Target, a protoglobin family protein from a Deltaproteobacteria bacterium: MSAFEPQAVDVARLEGDVAYRVAFLTAYVGLTEVDRALIRASRPHLTPWLDALMVAIEGRLLGFSNTARHFDGLPPAMVTVHLRAYVDTILRPRDEAQLAAYLDHVARAHGPDGGDPRIVVPLVEVSGLLAFITDQVIGAVAELDLPVERRFAAARAWSKLLWIQADLFHWDAARRARA

Starting minibinder: MSKEYLKAYFILESVYFQYKELADNNPPDDPDVIEAEKMFEFSEKEFIKTYGPPEELPEISNR

The two are predicted to dock like this:
């Protein structure tokens, strides 16, 4: 249960404090412990779908000139592994604290001291990819061998989690672009 | 150092960070840890095939 105080939001902390931002989004979106349980229960059923999701993501990225350009000159196998690692990361069931810790770790690795500002992805492309992945995940959940009401509830839970994660990747990308 | 090298290095670093986060927070026999290790090892192998050995990766996050 979140201890977030919706009547006393500290706006400055939304921009500077990953844990606070995650707590806000969790409370605002309404990602509950029931939702987290549905995500945990359904995640193993998505494992056989991961290869198809990878093919779809790679095909989308290579199918548009602007997103394909980011991979020019890179070994294709490294790109595939990177996308798999990314998908595994966003599909891993994390509670609020675990998500904040992960993204704090990412921010430290990519912050002013460690990040490389020469690698910038426009925010419209980040948004497009995350929306595409959300759509693919919901499609996969809709095909699981589970009762229809459970599939629908799980899809709603995944949508909430994926939107929270999308914001955090937007936040990280925007921060790197200003650097 | 070329822009391609920097992007490939960033990819390798990102896959390494995923593995480290999992390994630091889960038992070594956790399937996710095992899979993340395989992905890192594969990514490192592909990097070396194209660019030669990278600078020491296990300590990049401690810079």
């Amino acid at each position: 249960m979140s201890a977030f105080e919706p009547q006393a939001v500290d706006v400055a902390r939304l921009e500077g404090d990953v844990a606070y931002r995650v707590a806000f989004l969790t409370a605002y979106v309404g990602l509950t412990e029931v939702d987290r349980a549905l995500i945990r229960a359904s995640r193993p059923h998505l494992t056989p779908w991961l290869d198809a999701l990878m093919v779809a993501i790679e095909g989308r990225l290579l199918g548009f000139s602007n997103t394909a350009r980011h991979f020019d000159g890179l070994p294709p196998a490294m790109v595939t592994v990177h996308l798999r690692a990314y998908v595994d990361t966003i599909l891993r069931p994390r509670d609020e604290a675990q998500l904040a810790a992960y993204l704090d770790h990412v921010a430290r690795a990519h912050g002013p001291d460690g990040g490389d500002p020469r690698i910038v992805v426009p925010l419209v492309e980040v948004s497009g990819l995350l929306a595409f992945i959300t759509d693919q995940v919901i499609g996969a959940v809709a095909e699981l061998d589970l009762p229809v009401e459970r599939r629908f509830a799980a899809a709603r839970a995944w949508s909430k989690l994926l939107w929270i994660q999308a914001d955090l990747f937007h936040w990280d990308a925007a921060r790197r672009a200003r650097a | 150092m070329s822009k391609e090298y920097l992007k490939a290095y960033f990819i390798l670093e990102s896959v390494y960070f995923q593995y480290k986060e999992l390994a630091d927070n889960n038992p070594p026999d956790d399937p996710d840890v095992i899979e993340a290790e395989k992905m890192f090892e594969f990514s490192e192998k592909e990097f070396i095939k194209t660019y030669g050995p990278p600078e020491e990766l296990p300590e990049i996050s401690n810079r």

All structures and changes in binding described here are computed predictions, not laboratory measurements.

## Trial 1: Positions 12 and 21

The binder receives Leu12→Tyr/Glu21→Asp. Leu12 grazes target Met78, while Glu21 forms a salt bridge with target Arg94 and lies against Tyr102. The variant ranks lower than the starting design, which remains the current lead. Tyr12 still only grazes Met78, and Asp21 keeps the bridge but loses Tyr102. Shorter reach may matter, though either replacement could be responsible.

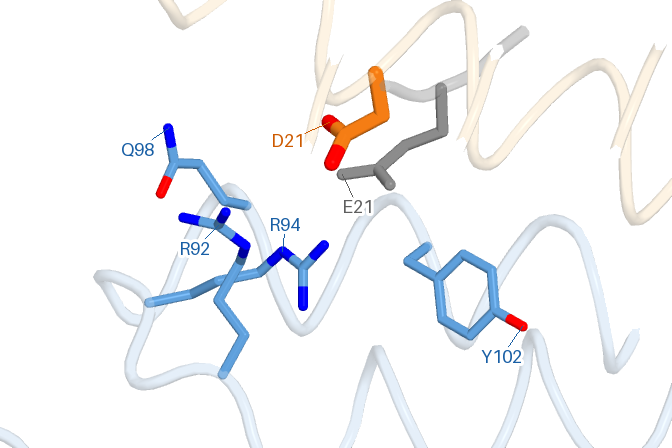
Glu21→Asp near target Arg92, Arg94 and Tyr102, with the old side chain gray, the new one orange and target residues blue. These views use one predicted model apiece and draw its polar contacts as dashes; the text counts only contacts that most of the models share.

## Trial 2: Positions 1 and 6

Met1→Lys/Leu6→Tyr changes a residue with no steady target contact and one resting on target Arg118. The pair outperforms the start in silico and becomes the current lead. Lys1 finds no lasting partner, and Tyr6 only brushes target Asp116, Arg118 and Ile119, so the contacts leave the gain unexplained.

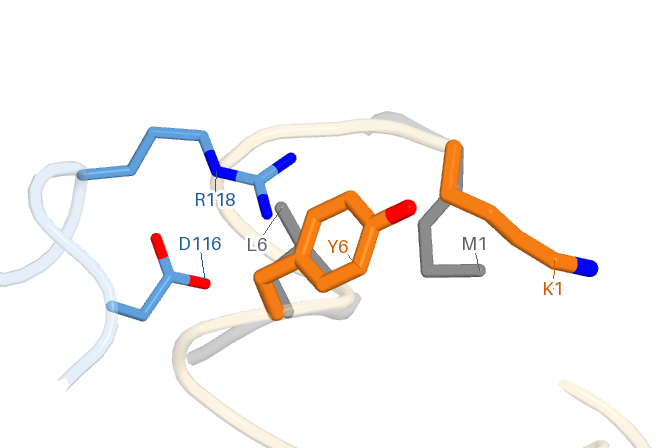
Leu6→Tyr/Met1→Lys, with target Asp116 and Arg118.

## Trial 3: Positions 6 and 12

Tyr6→Met/Leu12→Met alters two light contacts, with the target's Asp116 loop and Met78 respectively. The ranking is about level, and the current lead stays. Met6 packs against Asp116, and Met12 still skims Met78. Binder Glu35 gains a salt bridge to target Arg84 while binder Glu13 loses a hydrogen bond to target His110, among shifts that may cancel out.

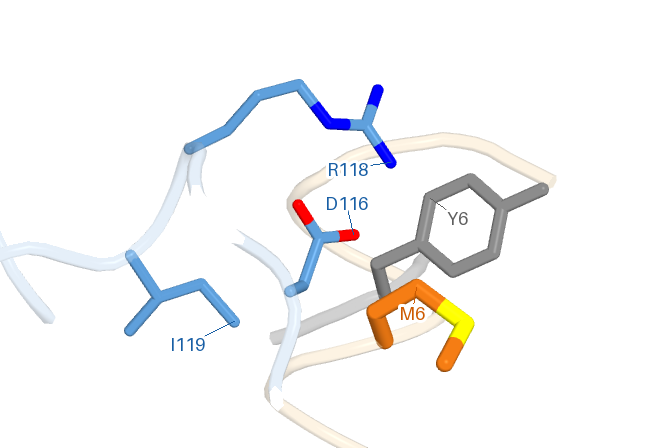
Tyr6→Met beside target Asp116, Arg118 and Ile119.

## Trial 4: Positions 24 and 46

In Asp24→Asn/Glu46→Asp, the first residue has no steady partner and the second, on binder helix 2, lies against target Ala77 and Met78. This variant ranks far lower and is dropped. No reliable bound arrangement emerges. Shortening residue 46 might bring its charge too near those nonpolar side chains, but its effect cannot be separated from that of Asn24.

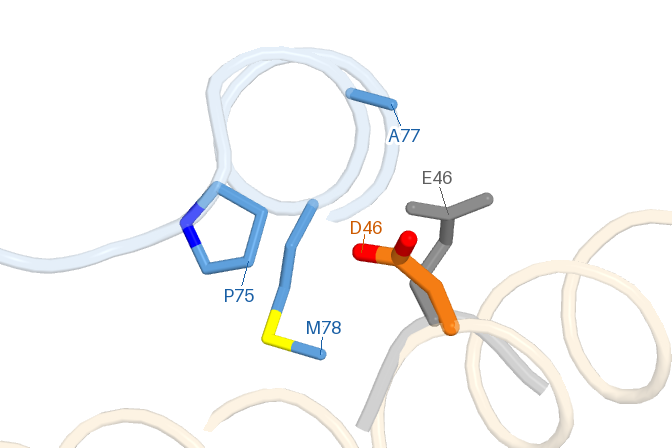
Glu46→Asp near target Pro75, Ala77 and Met78.

## Trial 5: Position 6

Tyr6→Ile replaces the ring that brushes target Asp116, Arg118 and Ile119. It underperforms the current lead in silico and is not kept. Ile6 packs against Asp116 and Ile119, but the binder's Glu13 loses its bond to target His110, and its Phe17 leaves target Ala109. Closer local packing may come at a cost further along helix 1.

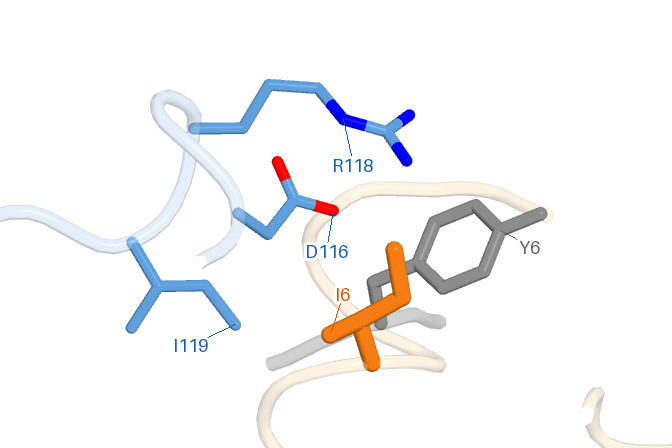
Tyr6→Ile with target Asp116, Arg118 and Ile119.

## Trial 6: Positions 8 and 22

Ala8→His/Leu22→Asp changes helix 1 residues that rest on target Met78 and Arg92, respectively. The result ranks far below the current lead and is discarded. Its placement on the target is too uncertain to read contacts. Histidine may crowd Met78, or aspartate may be a poor substitute for leucine's nonpolar packing.

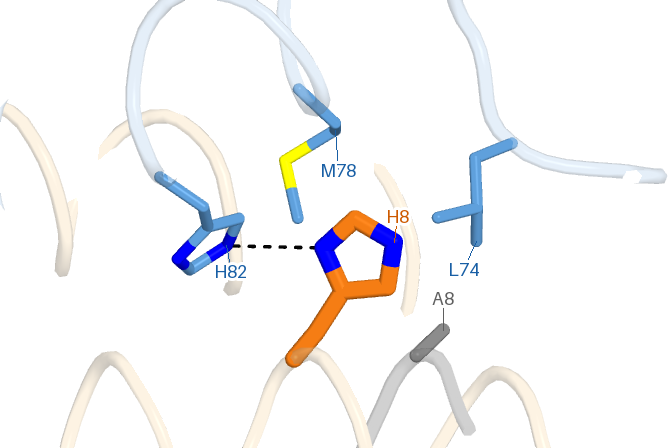
Ala8→His near target Leu74, Met78 and His82.

## Trial 7: Position 15

Val15→Leu enlarges a side chain that sits against target Val81. The design ranks lower, leaving the current lead in place. Leu15 still meets Val81, but binder Gln18 and Glu13 lose their hydrogen bonds to the target's Ala85 backbone and His110. The added bulk plausibly nudges helix 1 out of position.

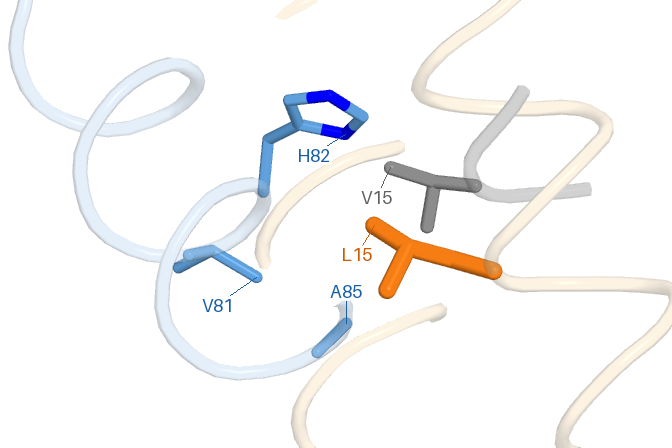
Val15→Leu with target Val81, His82 and Ala85.

## Trial 8: Positions 6 and 39

Tyr6→Trp/Met39→Asn replaces the light contact with the target's Asp116 loop and a helix 2 methionine spanning target Val81, Arg84 and Ala85. In silico, it underperforms by a wide margin and is set aside. Trp6 has no steady contact, and Asn39 reaches only Val81. A short polar amide probably covers this patch poorly, though tryptophan may share the blame.

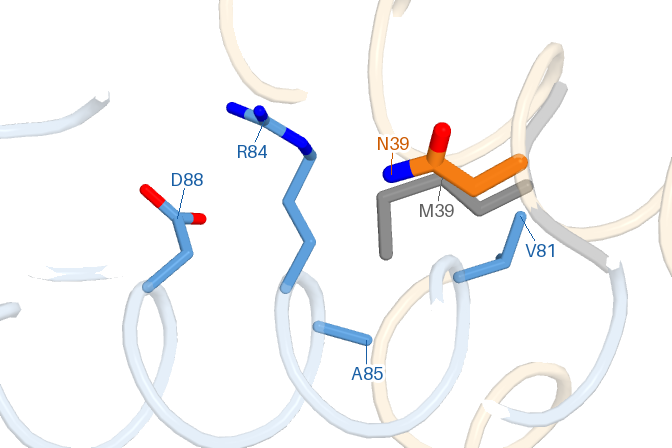
Met39→Asn facing target Val81, Arg84 and Ala85.

## Trial 9: Positions 7 and 15

The replacements are Lys7→Arg/Val15→Ile. Lys7 hydrogen-bonds to the target's His70 backbone and touches Leu74 and Ile119, while Val15 meets target Val81. The current lead ranks higher than this variant and is retained. Arg7 touches the same three residues without the hydrogen bond, and Ile15 stays on Val81. The missing bond could matter, as could extra bulk at 15, echoing the leucine result.

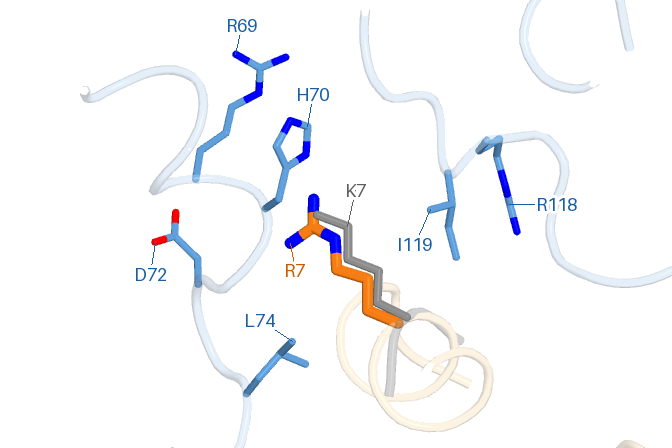
Lys7→Arg near target His70, Leu74 and Ile119.

## Trial 10: Position 18

Gln18→Asn shortens a helix 1 residue that lies against target Ala85 and hydrogen-bonds to its backbone. This design ranks higher and becomes the current lead. Asn18 still touches Ala85 but now hydrogen-bonds to target Thr89 and Arg92, suggesting that the shorter amide fits these polar partners better. Binder Tyr6 and Tyr9 also gain contact with target Pro112, although some contacts go, including binder Asp32's salt bridge to Arg92.

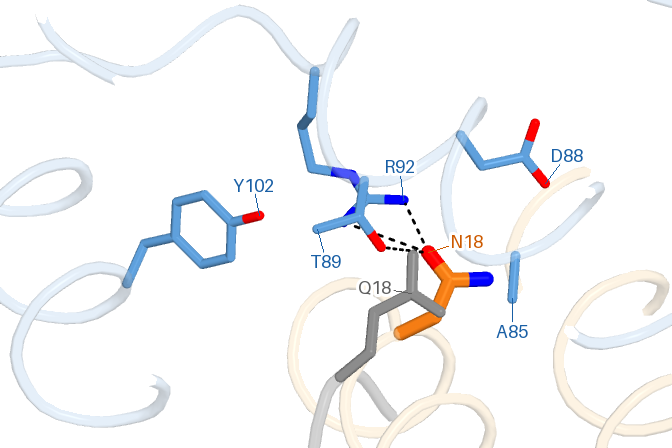
Gln18→Asn among target Ala85, Thr89 and Arg92.

## Trial 11: Position 13

Glu13→Pro replaces a residue that now only skims target Ala109 and His110. It underperforms in silico, so the current lead stands. Pro13 makes no steady contact, and binder Tyr6 and Tyr9 lose target Pro112. Proline lacks the backbone NH needed for helical hydrogen bonding and may distort helix 1.

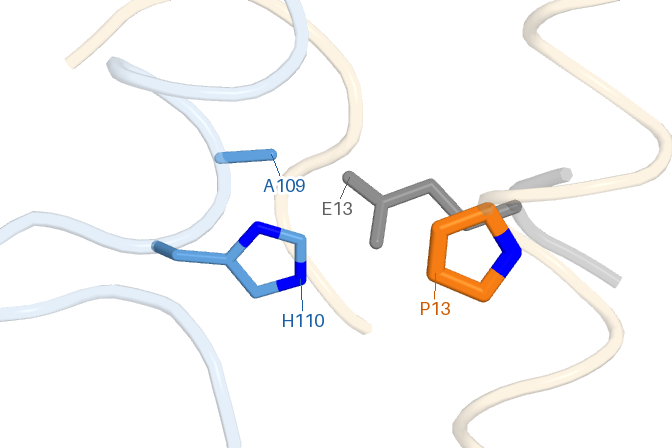
Glu13→Pro beside target Ala109 and His110.

## Trial 12: Positions 46 and 51

Glu46→Pro/Tyr51→Leu alters two helix 2 residues, the first against target Ala77 and Met78, the second against Pro75. The pair ranks far lower and is not carried forward. The prediction gives no dependable binding geometry. Proline could disrupt the helix, and leucine offers Pro75 no aromatic face, but neither is tested alone.

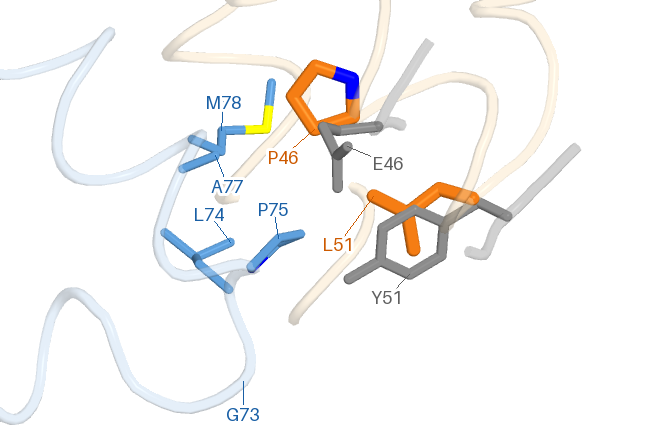
Glu46→Pro/Tyr51→Leu near target Pro75, Ala77 and Met78.

## Trial 13: Position 8

Ala8→Phe puts a ring where a methyl group meets target Met78. The variant falls far below the current lead in rank and is dropped. Phe8 reaches target Leu74, Pro75 and Met78, yet binder Tyr6 and Tyr9 lose the target's Gly111–Pro112 loop. Together with the histidine variant, this suggests that a ring here forces helix 1 to shift, whatever contacts it adds.

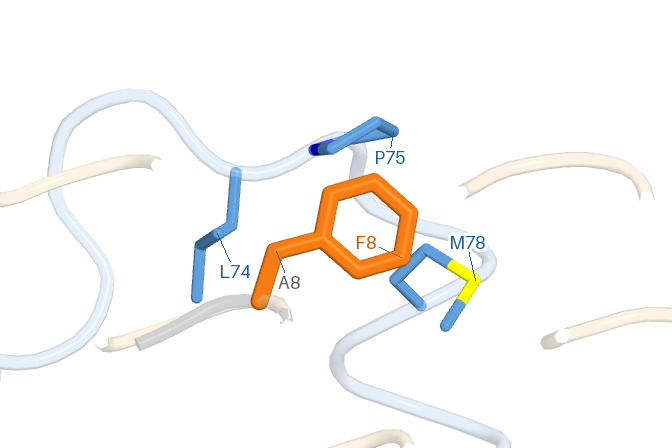
Ala8→Phe against target Leu74, Pro75 and Met78.

## Trial 14: Positions 11 and 56

Ile11→Phe/Glu56→Tyr changes a helix 1 residue lying on target Met78 and His82, and a loop residue touching target Pro112. The pair outperforms the current lead in silico and takes its place. Phe11 keeps both partners and adds target Phe71, Leu74 and Val79, while Tyr56 has no steady contact. The ring filling a largely hydrophobic pocket is the likelier explanation, although the two replacements arrive together.

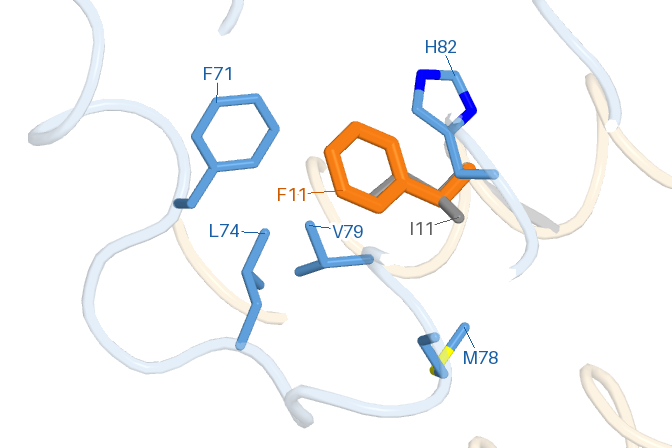
Ile11→Phe among target Phe71, Leu74, Met78, Val79 and His82.

## Trial 15: Position 7

Lys7→Gln removes the charge from a residue that bonds to the target's His70 backbone and touches Leu74. The ranking is essentially unchanged, and the current lead keeps lysine. Gln7 lacks the hydrogen bond but lies against Leu74 and target Ile119. The bond therefore seems dispensable, which weakens it as an explanation for trial 9.

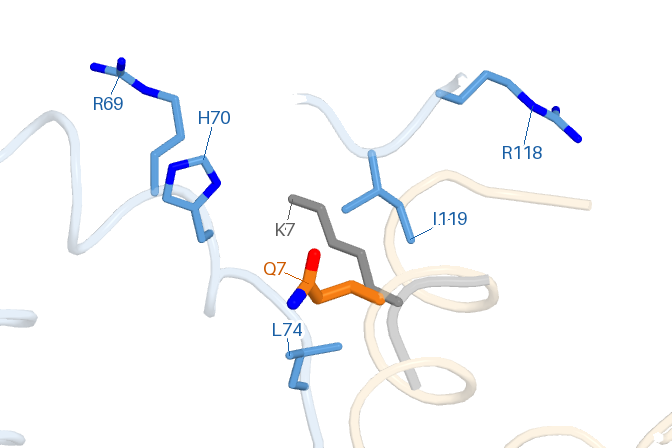
Lys7→Gln near target His70, Leu74 and Ile119.

## Trial 16: Positions 5 and 11

Tyr5→Ile/Phe11→Ile replaces a residue with no steady target contact and the ring in the pocket by target Phe71. This variant ranks lower and is not adopted. Ile5 likewise finds no partner, while Ile11 retains only target Met78 and His82. With Tyr56 still present, the drop supports a role for the ring, though the replacement at 5 may contribute.

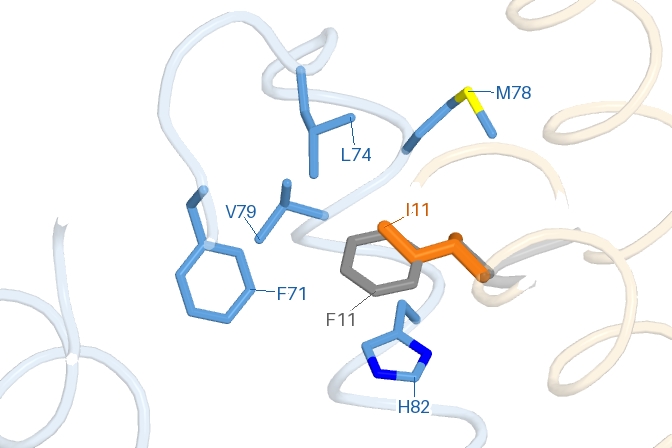
Phe11→Ile with target Phe71, Leu74, Met78, Val79 and His82.

## The resulting design

The best design comes from trial 14 and carries Met1→Lys/Leu6→Tyr/Ile11→Phe/Gln18→Asn/Glu56→Tyr. It ranks far higher than the start, with a confidently predicted interface.

Final sequence: KSKEYYKAYFFLESVYFNYKELADNNPPDDPDVIEAEKMFEFSEKEFIKTYGPPEYLPEISNR

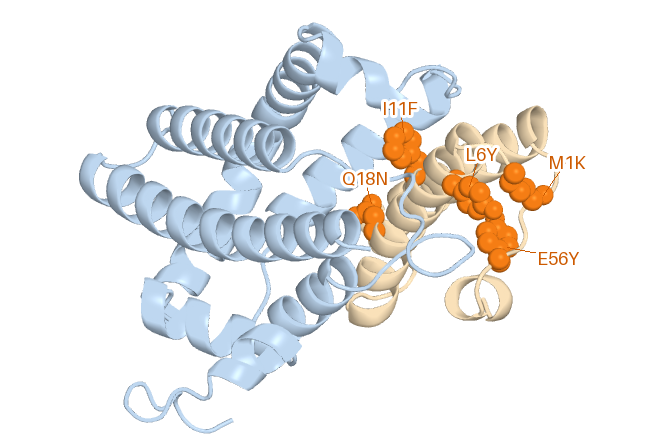
The final complex, with the target pale blue, the binder pale orange and side chains that differ from the start as orange spheres.

## What this target wants

Along binder helix 1, the predictions favor an aromatic ring at 11 for the target pocket formed by Phe71, Leu74, Met78, Val79 and His82. Nearby positions seem to need modest side chains: alanine at 8 against Met78 and valine at 15 against Val81. The target's polar patch is best served by a short amide at 18, bonding to Thr89 and Arg92, beside binder Glu21, which pairs with Arg92 and Arg94. At binder position 6, tyrosine is preferred to isoleucine and methionine appears tolerated, while 7 accepts lysine or glutamine.

On helix 2, the predictions favor keeping Met39 over the target's Val81, Arg84 and Ala85, Glu46 against its Ala77 and Met78, and Tyr51 on its Pro75, though this evidence comes only from paired replacements. They disfavor rings at 8, extra bulk at 15 and proline within the binding helices, even where a replacement adds contacts.